# Nanobody variants against the β-sheet of a polyketide cyclase family protein

The nanobody covers a patch of β-strands, bordered by a loop and a helix, on a polyketide cyclase/dehydrase/lipid transport protein from Streptomycetaceae. Nothing here is measured: all structures and outcomes are computational predictions.

Target sequence: MTVVAFSLVSALTQSGVMEVLTDFSAGRPAAWPGIDADHFQVHGQGDGWAEVTEGTAAAWERARYDWEPGGDRVTITTLDSKLFGPGGGWVFQLTPQGERTLVEVQLTRTPGTLKQKLLASLLPVVGPSQLRKSFAGPLKSHP

Starting nanobody: DVQLQASGGGSVQAGGSLRLSCVASQNISIFEVLGWYRQVPGSQRERVALITEDETFYAGSVEGRFTISRDNAKNSIYLQMNNLKPEDSAVYYCRALRGLIYWGQGTQVTVSS

Predicted structure:
Amino acid sequence: MTVVAFSLVSALTQSGVMEVLTDFSAGRPAAWPGIDADHFQVHGQGDGWAEVTEGTAAAWERARYDWEPGGDRVTITTLDSKLFGPGGGWVFQLTPQGERTLVEVQLTRTPGTLKQKLLASLLPVVGPSQLRKSFAGPLKSHP
Amino acid sequence: DVQLQASGGGSVQAGGSLRLSCVASQNISIFEVLGWYRQVPGSQRERVALITEDETFYAGSVEGRFTISRDNAKNSIYLQMNNLKPEDSAVYYCRALRGLIYWGQGTQVTVSS
Repeated sequence: MTVVAFSLVSALTQSGVMEVLTDFSAGRPAAWPGIDADHFQVHGQGDGWAEVTEGTAAAWERARYDWEPGGDRVTITTLDSKLFGPGGGWVFQLTPQGERTLVEVQLTRTPGTLKQKLLASLLPVVGPSQLRKSFAGPLKSHP
Repeated sequence: DVQLQASGGGSVQAGGSLRLSCVASQNISIFEVLGWYRQVPGSQRERVALITEDETFYAGSVEGRFTISRDNAKNSIYLQMNNLKPEDSAVYYCRALRGLIYWGQGTQVTVSS
């Protein structure tokens, strides 16, 4: 099990960040650099949940999103992923300050194969900077 | 590797004050987020107060009553807890974030009515 954590400060309010994280409309791939239109499919959604496949050909995952409307956390369960297989997921924890929001991101992976384990060992070193770059635009955060 | 040692817990009556301290074994300026969490038995740890290089962030239940601060020269963060309520009773944990999450040992805070 590999756990990676990082943070960024968003110019959005808590509710604004929640809306960006939980918008599964057709516009989602255009808003997120890590999501190609050819690798975005909504399998189901409802109040406070969605199941999607999203990402790129090299790094897609099938995920179950859960959140409370008006809440401060999005939990994403990884059902399958290209690079690391099933297991783990993401937690986005939001803490507001006035009109801005601290976004803490925790990523967990449970690699099974040797190749997956080798890739996961790099996540703590290179993952935070790369993931922060890809999240900064959608979440209106500047380095 | 990273060691965080929290202290300053104790017992007080409602309306009282306590100051928690957390000393890190490394230079705290390297961490993206430092802070305090608390836990009552049977519940998950919950955020109390967080501090970055530039800003502080508080849970709504403690805003206006608690103040987080840092002293980079002493490798420490602090939590000043004023106007304590029985619902503030918990084990308080210091936490640091950079690439990984590091937890300190807890310090018990007990507020009697």

Numbering is sequential along each chain, without an antibody scheme. Residues belong to the nanobody unless marked as the target's. Each variant is built on and compared with the incumbent, the best design so far, and its changes carry forward only if it takes over.

## Leu97Arg

With Leu97Arg, predicted affinity falls sharply. Leu97 in CDR3 rests against target Ala5 and Phe6, whereas the variant cannot be placed reliably. A long, charged side chain probably suits this nonpolar patch poorly.

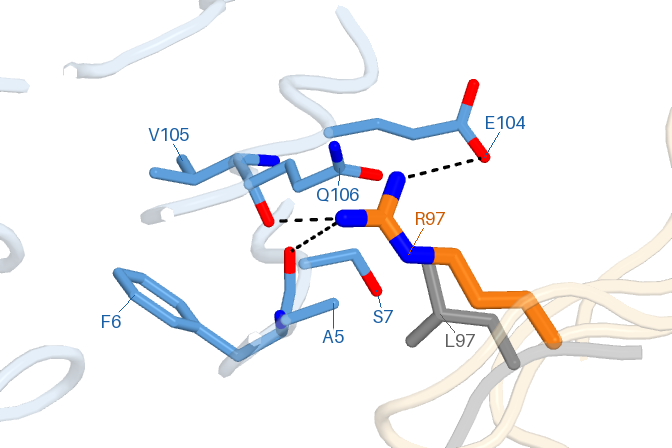
Leu97Arg near target Ala5, Phe6 and Glu104, with the old side chain gray, the new one orange and target residues blue. The close-ups each come from a single predicted structure, whose polar contacts are dashed; the description keeps to bonds found in a majority of the models.

## Glu55Asp, Leu97Arg, Gly99Asn

Together, Glu55Asp, Leu97Arg and Gly99Asn score below the incumbent. In the starting design, Glu55 in CDR2 forms a salt bridge with target Arg100, and Gly99 in CDR3 pairs backbone to backbone with target Ala5. The new pose is uncertain, leaving unexplained why the drop is smaller than with Leu97Arg alone.

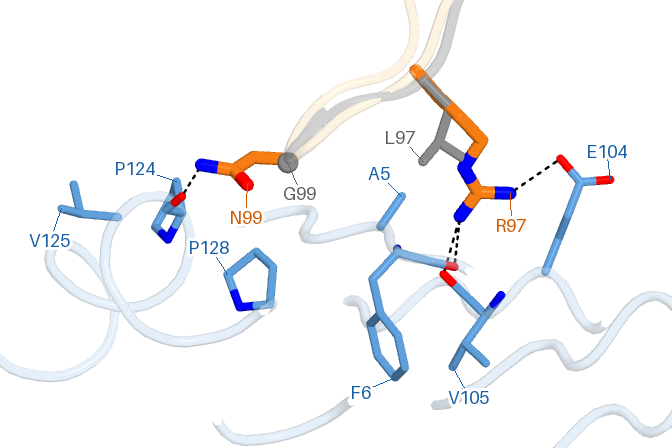
Leu97Arg and Gly99Asn near target Ala5, Phe6 and Pro128.

## Glu53Lys, Glu55Gly, Leu100Gln

The combination of Glu53Lys, Glu55Gly and Leu100Gln is predicted to boost binding and becomes the incumbent. Position 53 has no lasting contact either way, and position 100 still only grazes target Val3 and Ala5. Gly55 gives up the salt bridge to target Arg100.

Elsewhere, Val33 gains packing against target Glu104 and Phe57 against target Pro96, while Leu50 leaves target Leu102. Glycine may let CDR2 settle differently, but no change is isolated.

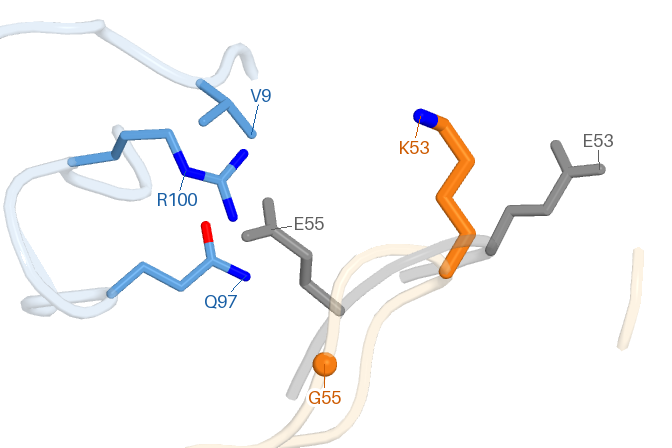
Glu55Gly and Glu53Lys near target Val9, Gln97 and Arg100.

## Leu50Ile, Phe57Gln, Arg95Met

Computed binding goes down steeply with Leu50Ile, Phe57Gln and Arg95Met. In the incumbent, Leu50 and Phe57 of CDR2 pack around target Thr95, and Arg95 of CDR3 forms a salt bridge with target Glu104. No dependable pose emerges, plausibly because both an aromatic surface and a charge pair are removed.

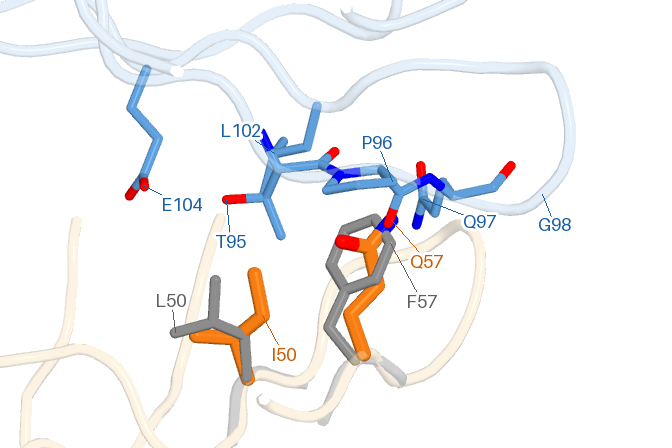
Phe57Gln and Leu50Ile, overlaid on the incumbent's pose, near target Thr95, Pro96 and Leu102.

## Glu32Gln, Phe57Arg, Gln100Arg

The predicted effect of Glu32Gln, Phe57Arg and Gln100Arg is strongly negative. In CDR1, Gln32 keeps a hydrogen bond to the backbone of target Ser7, but loses the bond to its hydroxyl and the salt bridge to target Arg132. Arg57 bonds to the backbone of target Pro96 but abandons target Gln97 and Leu102. Arg100 stays peripheral. The lost charge pair is a likely contributor.

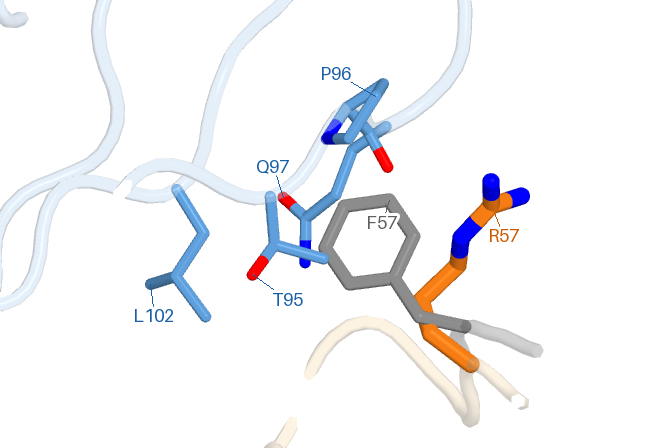
Phe57Arg beside target Thr95, Pro96, Gln97 and Leu102.

## Thr52Ile, Asp54Asn, Gly99Asn

Predicted affinity falls with Thr52Ile, Asp54Asn and Gly99Asn. In CDR2, Ile52 trades a hydrogen bond to target Gln97 for packing against target Gln97 and Leu102, and position 54 loses its faint contacts. Asn99 keeps the backbone pairing and reaches target Pro128. The added packing may not repay the missing hydrogen bond.

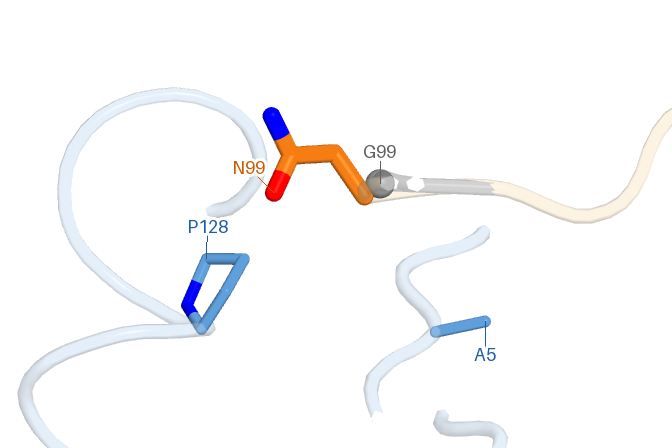
Gly99Asn with target Ala5 and Pro128.

## Leu97Arg, Gly99Asn, Gln100Leu

A variant carrying Leu97Arg, Gly99Asn and Gln100Leu scores far below the incumbent. Its placement is unresolved, whereas Leu97 in the incumbent lies against target Ala5, Phe6 and Glu104. Arginine is the main suspect, given its effect alone.

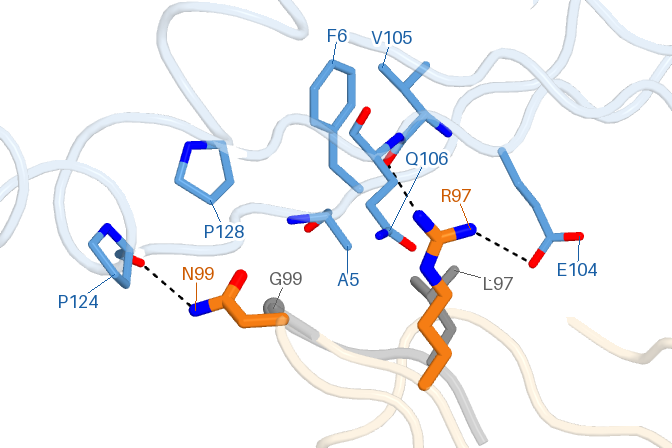
Leu97Arg and Gly99Asn beside target Ala5, Phe6, Glu104 and Pro128.

## Thr52Asn

Predicted affinity rises with Thr52Asn, and this variant takes over. Asparagine preserves threonine's hydrogen bond to target Gln97, and the Gly55 backbone now bonds to that residue too. The small amide seems to help arrange CDR2 around the target's glutamine.

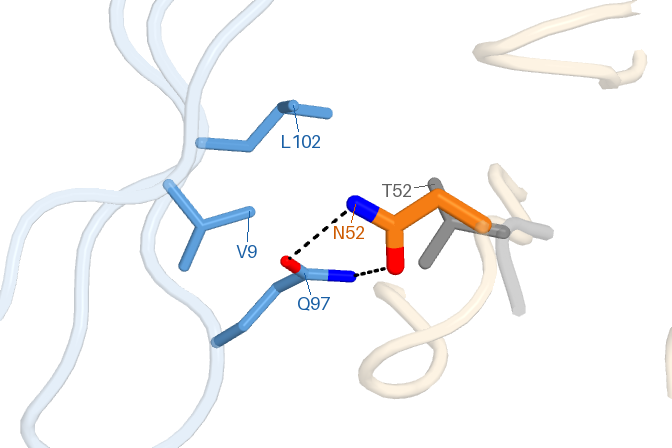
Thr52Asn near target Val9, Gln97 and Leu102.

## Glu32Asn, Leu50Phe, Phe57Tyr

Glu32Asn, Leu50Phe and Phe57Tyr are predicted to diminish binding greatly. The incumbent's Glu32 engages target Phe6, Ser7 and Arg132, while Leu50 and Phe57 meet target Thr95. The variant has no trustworthy pose. Shorter, neutral Asn32 cannot form the salt bridge, and Phe50 may crowd the sheet, but the effects cannot be separated.

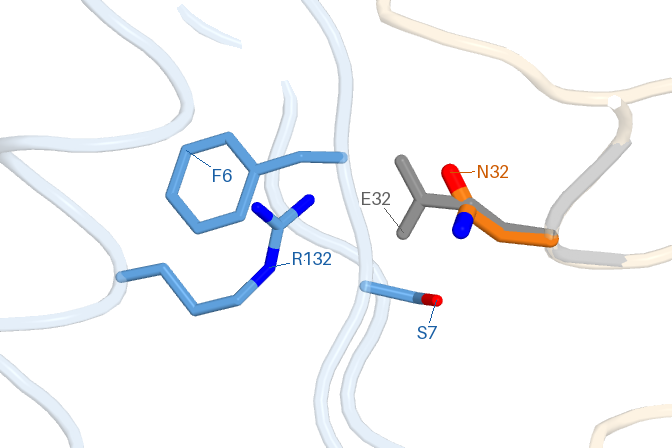
Glu32Asn, overlaid on the incumbent's pose, near target Phe6, Ser7 and Arg132.

## Asp54Glu, Arg98Asn, Ile101Leu

With Asp54Glu, Arg98Asn and Ile101Leu, computed binding is essentially unchanged, so the incumbent stays. Position 54 still meets target Val9, position 98 loses a glancing touch on target Ala5, and position 101 still skims target Ala5 and Gln106. These sites appear tolerant, although Val33 loses its contact with target Glu104 and Gly55 its bond to target Gln97.

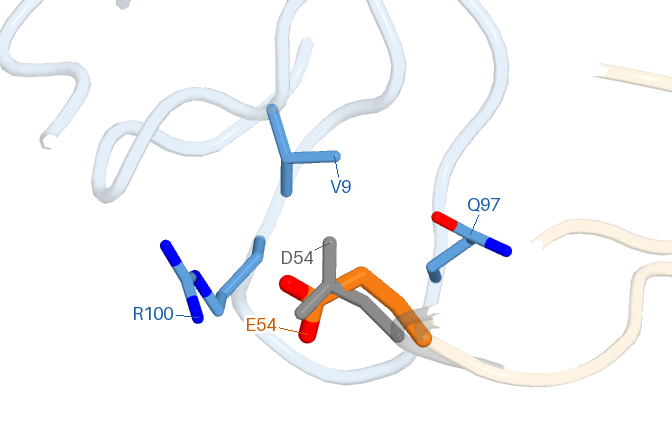
Asp54Glu near target Val9, Gln97 and Arg100.

## Asn52Tyr, Gly55Ala, Ile101Gln

Asn52Tyr, Gly55Ala and Ile101Gln have a large negative predicted effect. Asn52 and Gly55 both hydrogen-bond to target Gln97 in the incumbent, while Ile101 is marginal. The new complex is too uncertain to read, but extra bulk may disrupt the CDR2 turn.

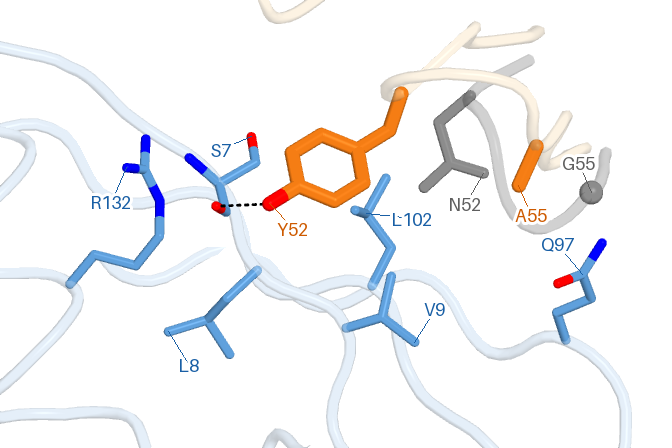
Asn52Tyr and Gly55Ala near target Val9, Gln97 and Leu102.

## Phe57Ile, Arg95Glu, Gly99Tyr

Predicted affinity falls steeply with Phe57Ile, Arg95Glu and Gly99Tyr. Glu95 puts a negative charge beside target Glu104 in place of a salt bridge. Repulsion probably outweighs a new hydrogen bond from Tyr37 to the same target residue. Ile57 shifts from target Pro96 toward Gln97 and Leu102, while Tyr99 keeps the backbone pairing and touches target Pro128.

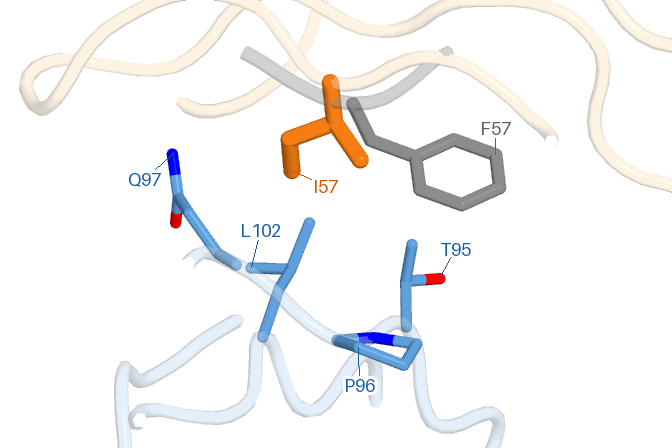
Phe57Ile beside target Thr95, Pro96, Gln97 and Leu102.

## Leu97Ile

Leu97Ile alone scores far below the incumbent. Isoleucine retains target Ala5 and Glu104 but no longer reaches target Phe6. Val33 also loses target Glu104, while Ile101 gains packing on target Gln106. Since both isomers are hydrophobic, shape seems decisive: leucine branches farther from the backbone, which may let it meet the ring.

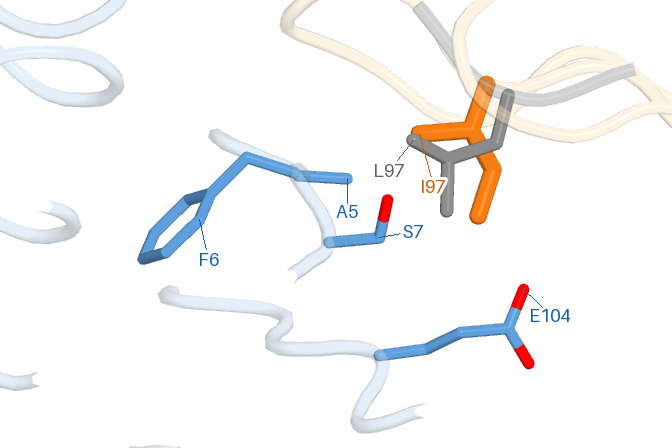
Leu97Ile with target Ala5, Phe6, Ser7 and Glu104.

## Asp54Trp, Phe57Leu, Gln100Arg

Computed binding goes down with Asp54Trp, Phe57Leu and Gln100Arg. Positions 54 and 100 keep their contacts, while Leu57 exchanges target Pro96 for Gln97 and Leu102. Arg47 replaces Leu50 in packing against target Thr95, Val33 leaves target Glu104, and the Gly55 hydrogen bond disappears. Removing the ring may unsettle CDR2.

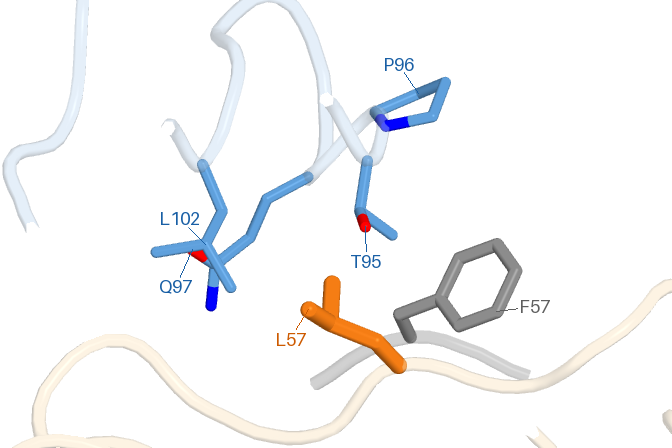
Phe57Leu beside target Thr95, Pro96, Gln97 and Leu102.

## Val33Ile, Asn52His, Arg95Thr

Val33Ile, Asn52His and Arg95Thr are predicted to diminish binding severely. Ile33 in CDR1 adds contact with target Ser7, and His52 lies against target Val9 and Leu102. However, positions 52 and 55 stop bonding to target Gln97, and Thr95 loses the salt bridge to target Glu104. New contacts to that glutamate from Tyr37 and Leu50 apparently cannot compensate.

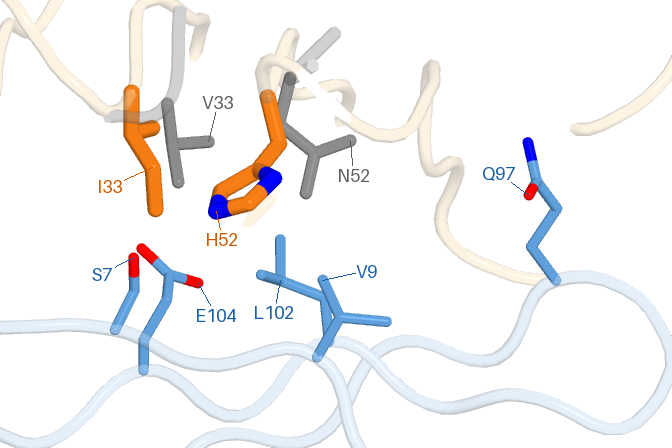
Val33Ile and Asn52His near target Ser7, Val9, Gln97 and Leu102.

## Val33Pro, Arg95His, Ile101Leu

The variant with Val33Pro, Arg95His and Ile101Leu scores far below the incumbent. No reliable placement is found. Proline may distort CDR1 where Val33 meets target Leu102 and Glu104, and short, mostly neutral histidine is probably a poor substitute in the Arg95 salt bridge.

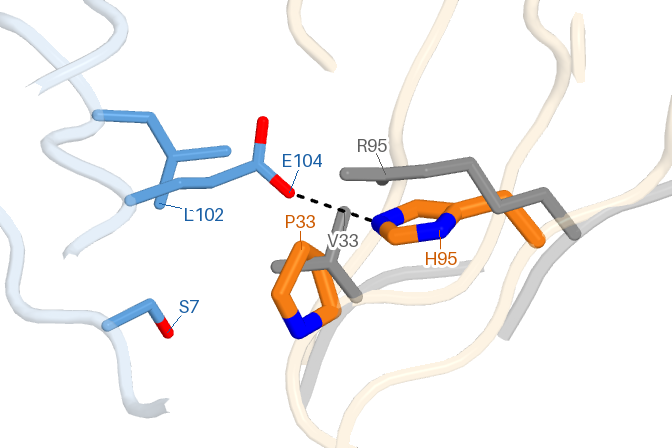
Val33Pro and Arg95His near target Ser7, Leu102 and Glu104.

## Ile30Ser, Asp54Gln, Phe57Tyr

Computed binding goes up with Ile30Ser, Asp54Gln and Phe57Tyr, making this the incumbent. Position 30 in CDR1 still has no stable contact, Gln54 keeps target Val9, and Tyr57 covers target Thr95 and Pro96 as phenylalanine does. These contacts do not explain the gain, but they suggest tyrosine is not the main problem in the earlier Glu32Asn variant.

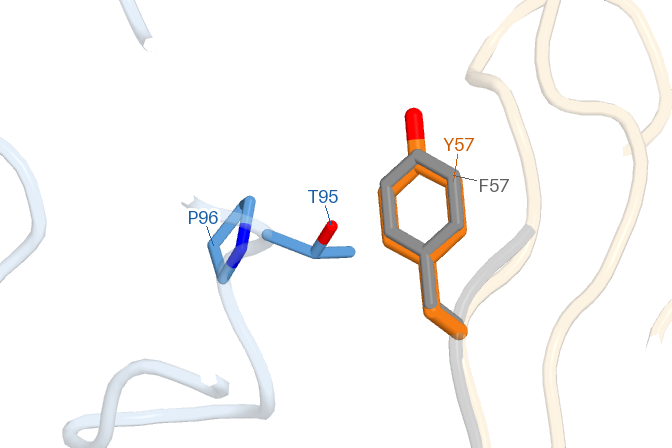
Phe57Tyr with target Thr95 and Pro96.

## The resulting design

The best design carries Ile30Ser, Thr52Asn, Glu53Lys, Asp54Gln, Glu55Gly, Phe57Tyr and Leu100Gln. It scores far above the start, with a confidently predicted interface.

Final sequence: DVQLQASGGGSVQAGGSLRLSCVASQNISSFEVLGWYRQVPGSQRERVALINKQGTYYAGSVEGRFTISRDNAKNSIYLQMNNLKPEDSAVYYCRALRGQIYWGQGTQVTVSS

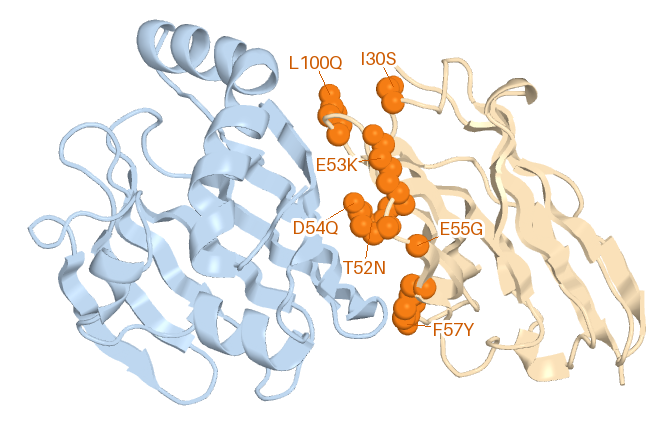
The final complex, with the target pale blue, the nanobody pale orange and side chains that differ from the start as orange spheres.

## What this target wants

The predictions favor complementary charges: Glu32 facing target Arg132 and Ser7, and Arg95 facing target Glu104. Every variant replacing either scores far lower, though always alongside other changes. Framework Arg47 pairs with target Asp72 but is never varied.

For packing, they favor leucine at 97 against target Ala5 and Phe6, and an aromatic ring at 57 over target Thr95 and Pro96, supported by Val33 and Leu50. Around target Gln97 they favor small residues that hydrogen-bond, Asn52 and the Gly55 backbone, while Gly99 pairs with the target's backbone at Ala5. Positions 30, 53, 54 and 100 appear more permissive.

The changes to avoid are arginine or isoleucine at 97 and, on evidence from combined changes, neutralizing either tested salt bridge, an acid at 95, bulk at 52 and loss of the ring at 57.